Researcher: How does a minibinder hold on to a site made of an exposed tryptophan, small hydrophobic patches and loop backbone that could just as well hydrogen-bond to water?

The target is thioredoxin from Annandia: MSKKNKNIINVENDNIDIILKKSNKLILLDFWASWCNPCKIQLSIIEEIYIEYYKKIEIYKINIDYNKNTVLKYNIKSIPTIFFFKCKKLLYKTNGIKNKKDLCNLINKFSEF

The starting binder is: MKMLKKLLKLVNSSSYSKEQRKILKKLFKKLIKNIKDKKSFDFSKDAIFALAAEEGINTLKLQRKIYEKEFREKLLEEIKKSGGKFLKFFQ

Computed backbone of the complex, before any changes:
Amino acid sequence: MSKKNKNIINVENDNIDIILKKSNKLILLDFWASWCNPCKIQLSIIEEIYIEYYKKIEIYKINIDYNKNTVLKYNIKSIPTIFFFKCKKLLYKTNGIKNKKDLCNLINKFSEF
Amino acid sequence: MKMLKKLLKLVNSSSYSKEQRKILKKLFKKLIKNIKDKKSFDFSKDAIFALAAEEGINTLKLQRKIYEKEFREKLLEEIKKSGGKFLKFFQ
């Protein structure tokens, strides 16, 4: 069974904070919803990135309809929205679709920390 | 254009403050002014919501209204194209 998994984990029931506490790797959070077509475009880009970067980053999808306390806690005002975390710290937040080149540049930048 | 008019109507009927509606309308008009195709229009909507969020406006309810309607319309169109085959998966 391959350890390389193309499927990005959906977080439900506001469980992302547990994941953030346990990880020291760079973490990308993608906030989305099933009704959000631009979120589906963003997810396709993130899946391409994960294939290339799975050793450097952890990626999680946060559906805002199933993580309502997380949405409130992180003050999410639009989707798609991407957060970068490392060592429990928010490093970067961006609203709207972010292209592959820009996301890869951010990953490379934050991986040096 | 017809899509811009619909978006402005939704902003006017929303629970946003007067100031927030002014910002949203300005962004919609500025970014959509010269759009000639649906693809550019869809990317402009994403950019508008992103910019409004950076200005502190919670756009999630407005995004849901617009994108859920678009999703429903797309689903119905795909059902028509398939001659009803898609309906088998909802049983």

Modeller: All structures and outcomes here are computed, not measured. In the starting model, the binder's third helix lies against target P38, K77 and N95 to I97. Its fourth helix covers target W35 and hydrogen-bonds to the backbone of the K77 to I79 loop.

Researcher: Would A53→G leave the binder holding the target any differently?

Modeller: Yes, far more weakly, by prediction. A53, in the third helix, rests against target K77, and with glycine no reliable complex emerges. Losing the methyl group probably costs both packing and helix stability.

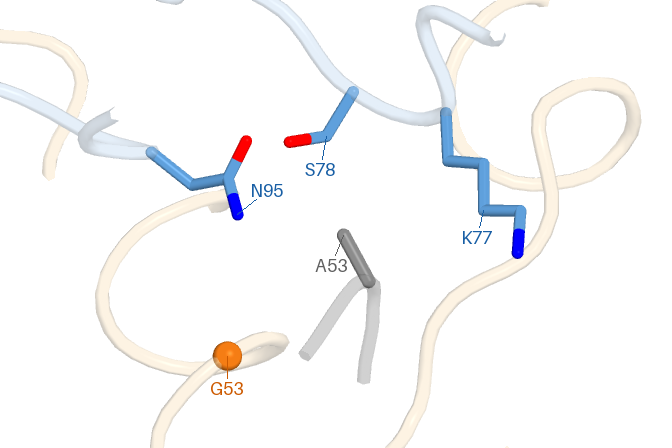
A53→G laid onto the earlier pose near target K77, S78 and N95, with the old side chain gray, the new orange and target residues blue. In every panel, a dashed line is a polar contact in that particular model; the description keeps to bonds found in a majority of the models.

Researcher: Is I57→Q with E68→K an upgrade or a downgrade?

Modeller: A large predicted downgrade. Both sit in binder loops, I57 grazing target K77 and E68 leaning on target W35. The variant cannot be placed with confidence, and this step does not separate the lost hydrophobic side chain from the charge reversal.

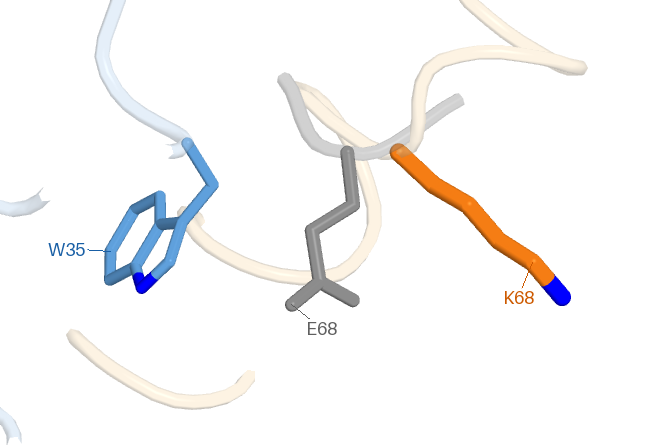
E68→K beside target W35.

Researcher: Could R64→M cost the binder some grip?

Modeller: Yes, the modelled grip loosens greatly. R64, in the fourth helix, lies against target W35 and forms a salt bridge with target D65. Methionine is long but uncharged, which may be why no dependable pose remains.

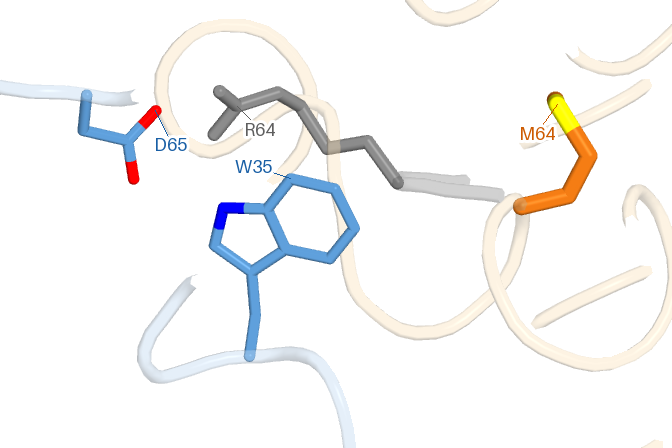
R64→M with target W35 and D65.

Researcher: E68→V: good idea or bad idea for binding?

Modeller: Bad idea; predicted binding drops. Valine touches target W35 just as glutamate does, so the contacts do not explain the loss.

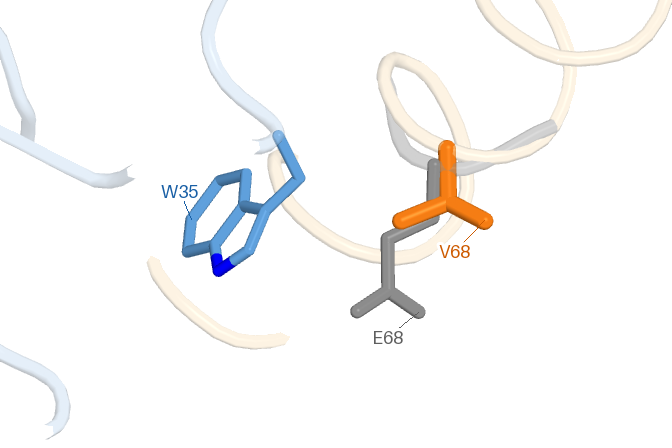
E68→V next to target W35.

Researcher: Tighter or looser binding after N58→S?

Modeller: Much looser, as computed. N58 meets target K77 from the loop just before the binder's fourth helix, and the serine variant has no convincing placement. The shorter side chain may fail to support that contact or the loop's shape.

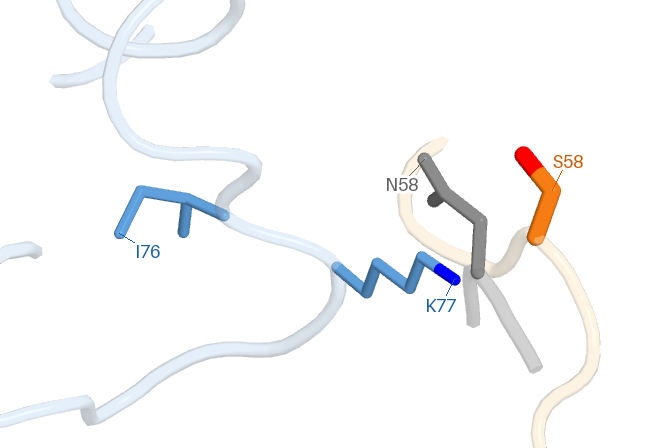
N58→S with target I76 and K77.

Researcher: Would F49→R with K74→R change how the binder holds on?

Modeller: Yes, it is expected to bind far more weakly. F49 in the third helix only brushes target S78, as K74 in the fifth does target N37, yet the complex becomes uncertain. The phenylalanine might support the binder's fold, but neither replacement is tested alone.

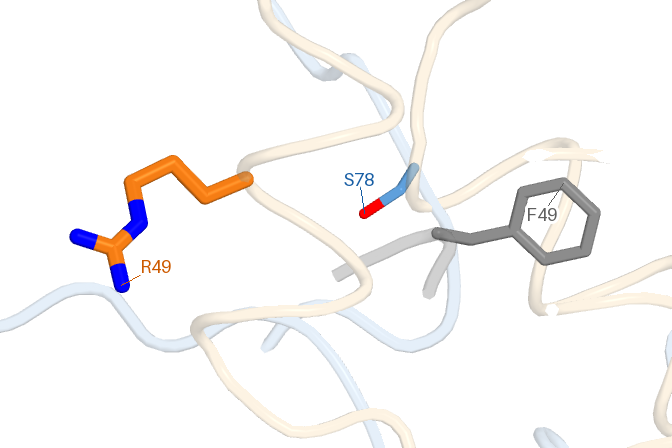
F49→R laid onto the earlier pose, beside target S78.

Researcher: Is A50→S with L51→E an upgrade or a downgrade?

Modeller: Neither; a predicted sideways move, so it is not kept. In the third helix, serine retains alanine's contact with target N95, and position 51 has no stable contact either way. Binder E54 gains a hydrogen bond to target N95 and binder L60 reaches target I76, while binder D46 lets go of target P38, G96 and the I97 backbone. These shifts may cancel.

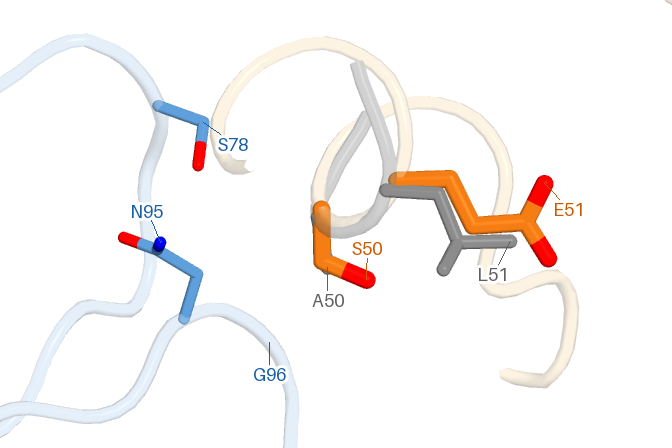
A50→S and L51→E with target S78, N95 and G96.

Researcher: Could K6→E weaken the grip?

Modeller: No, the predicted grip tightens, and E6 joins the parent sequence, the baseline for comparison. Neither residue at this first-helix position steadily touches the target. Binder G56 gains a backbone hydrogen bond to target K77, while binder D46 releases target P38, G96 and the I97 backbone. The benefit looks indirect, perhaps from easing repulsion in a lysine-rich helix.

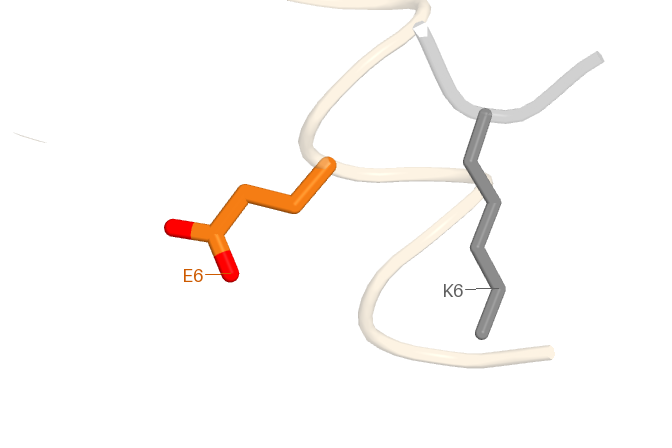
K6→E, with the old binder laid onto the new pose and no target residue close enough to draw.

Researcher: Is L60→A a good or bad idea?

Modeller: Bad; computed binding drops sharply. From the fourth helix, L60 nestles against target I64, K77, S78 and I79. Alanine merely skims target W35 and K77, suggesting that this patch needs hydrophobic bulk to fill it.

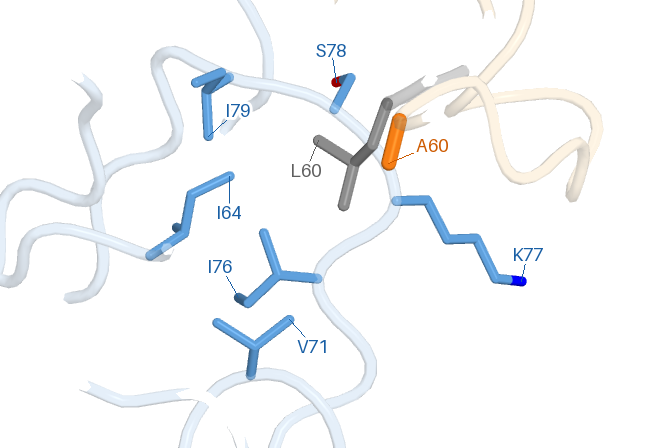
L60→A among target I64, V71 and I76 to I79.

Researcher: Tighter or looser after R64→N?

Modeller: Looser, in the prediction. Asparagine still touches target W35, but it is short and neutral, and the salt bridge to target D65 disappears.

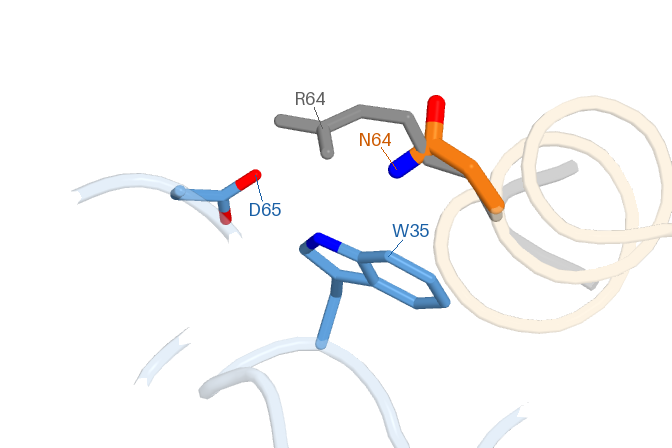
R64→N with target W35 and D65.

Researcher: Would R72→H bind any differently from the parent sequence?

Modeller: Yes, more weakly, as modelled. R72, in the fifth helix, lightly touches target N37, whereas histidine makes no lasting contact. Binder F43 and D46 actually gain packing on the target, so the contacts explain this poorly.

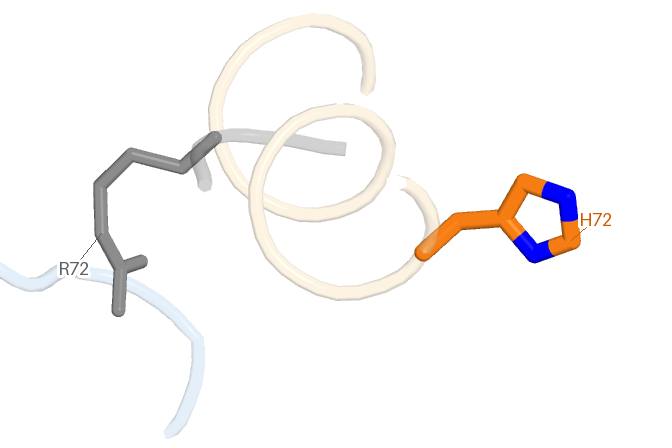
R72→H, with the old binder laid onto the new pose and no target residue within drawing range.

Researcher: Is Y67→Q an upgrade or a downgrade?

Modeller: A predicted downgrade. Y67, in the fourth helix, spans target W35, C36 and P38, while glutamine reaches only W35. Binder G56 also loses its bond to target K77, though binder L60 picks up target I76. Glutamine seems to offer too little in exchange for the ring.

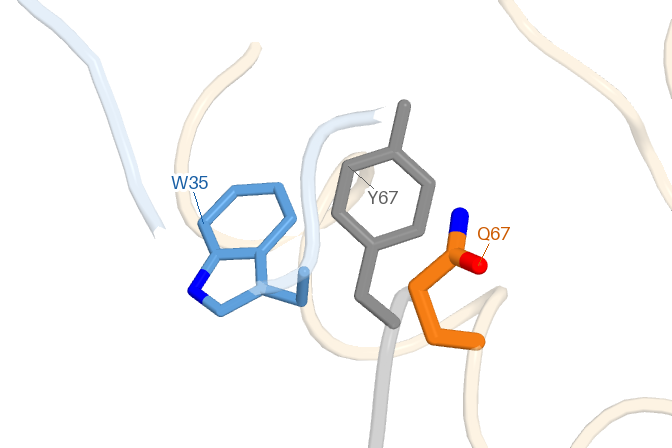
Y67→Q beside target W35, with the old binder laid onto the new pose.

Researcher: Could R64→D cost some grip?

Modeller: Yes, the computed grip loosens greatly. Contact with target W35 survives, but the salt bridge goes. Aspartate also puts a negative charge near target D65, and repulsion could explain why the loss is larger than with asparagine.

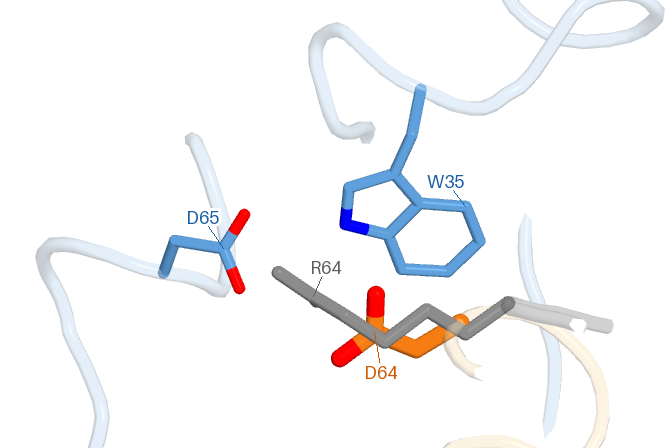
R64→D with target W35 and D65.

Researcher: T59→V with Q91→N: good idea or bad?

Modeller: Bad; expected binding drops. At the start of the fourth helix, valine keeps the backbone-to-backbone bond with target K77 and touches target S78, but lacks the hydroxyl that threonine offers the K77 backbone. Binder D46 regains its earlier contacts, and terminal position 91 has no steady contact before or after. The hydroxyl is a plausible cause, though this step does not isolate it.

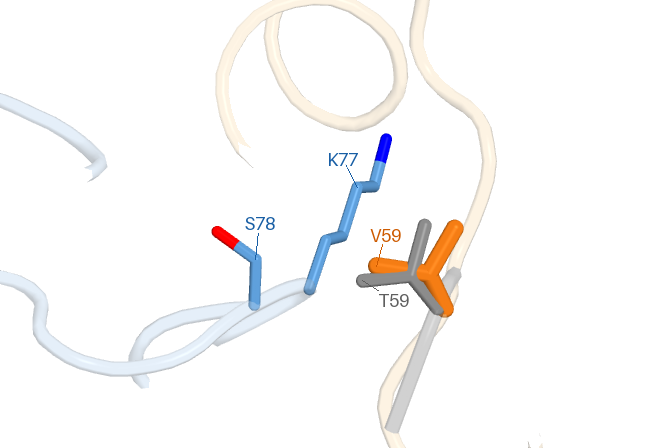
T59→V with target K77 and S78.

Researcher: Tighter or looser after K45→M with Y67→E?

Modeller: Tighter, by prediction, and both enter the parent sequence. E67 gives up tyrosine's packing on target C36 and P38, keeps W35 and hydrogen-bonds to N37. Position 45, in the third helix, has no stable contact either way. Nearby, binder F43 gains target I41 and I97 and binder D46 gains target P38, while binder Q63 leaves target S78. The new hydrogen bond, absent with glutamine, may repay the lost ring, but neither replacement can take sole credit.

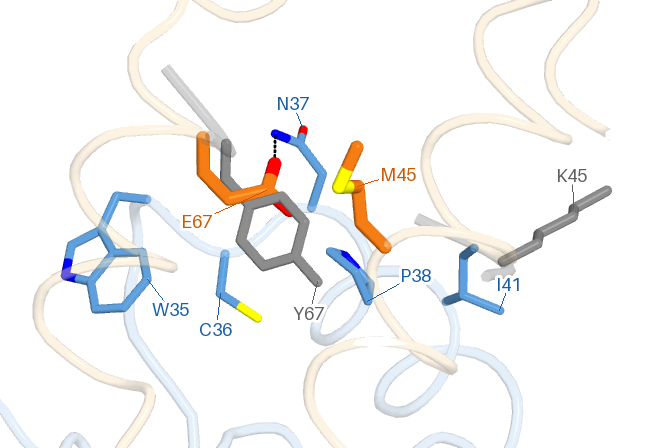
Y67→E and K45→M with target W35, C36, N37, P38 and I41.

Researcher: Would R64→V make any difference to binding?

Modeller: Yes, it is predicted to be far weaker. No trustworthy pose replaces arginine's hold on target W35 and D65. Valine cannot form the salt bridge, and its branching may also unsettle the helix.

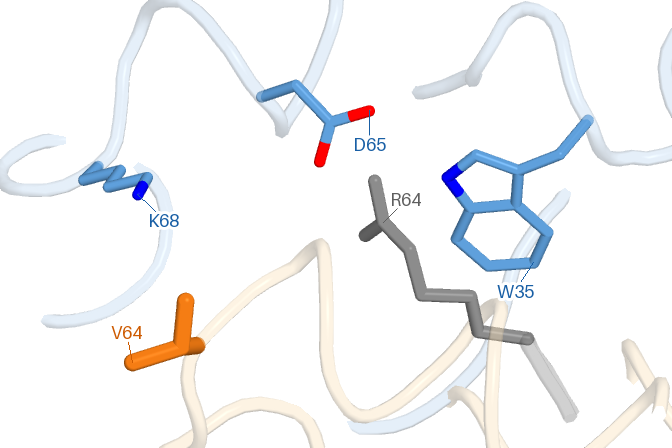
R64→V laid onto the earlier pose, with target W35, D65 and K68.

Researcher: Is D46→F with N58→T an upgrade or a downgrade?

Modeller: A large computed downgrade. D46, in the third helix, fits against target P38, G96 and I97 and hydrogen-bonds to the I97 backbone; phenylalanine keeps none of this. T58 only grazes target K77 and S78, where asparagine packs against K77. Binder F43 and A50 lose their packing too, suggesting that the third helix pulls away, though either replacement could be responsible.

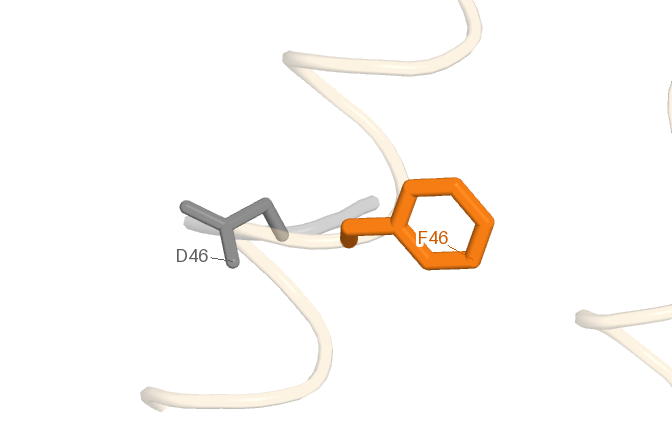
D46→F, with the old binder laid onto the new pose and no target residue near enough to show.

Researcher: Which design comes out best?

Modeller: The one carrying K6→E, K45→M and Y67→E. Its interface is modelled with confidence, and it is predicted to bind far better than the start.

Its sequence is: MKMLKELLKLVNSSSYSKEQRKILKKLFKKLIKNIKDKKSFDFSMDAIFALAAEEGINTLKLQRKIEEKEFREKLLEEIKKSGGKFLKFFQ

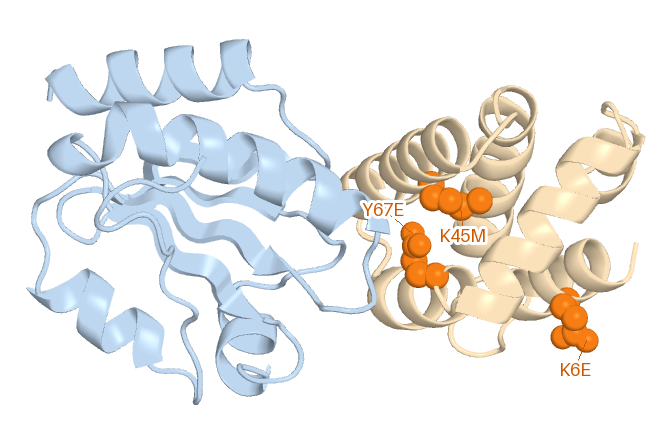
The final complex, with the target pale blue, the binder pale orange and the side chains from K6→E, K45→M and Y67→E as orange spheres.

Researcher: So what does this target want from a binder?

Modeller: The predictions favor a fourth helix with a bulky hydrophobic L60 against target I64 and I79, and a long, positive R64 joining target W35 and D65. Polar T59 and Q63 satisfy the target's backbone at K77 and I79. At binder position 67, they favor glutamate bonding to target N37, at least alongside M45. In the third helix, F43 covers target I41 and I97, D46 bonds to the I97 backbone, and A53 meets target K77. Away from the interface, glutamate is preferred to lysine at binder position 6.

They argue against shrinking binder L60, neutralizing or reversing the charge of R64, and placing glycine at 53, serine at 58, glutamine at 67, valine at 68 or histidine at 72. Hydrophobic replacements for binder D46 and T59 also look unfavorable, although that evidence comes only from paired changes.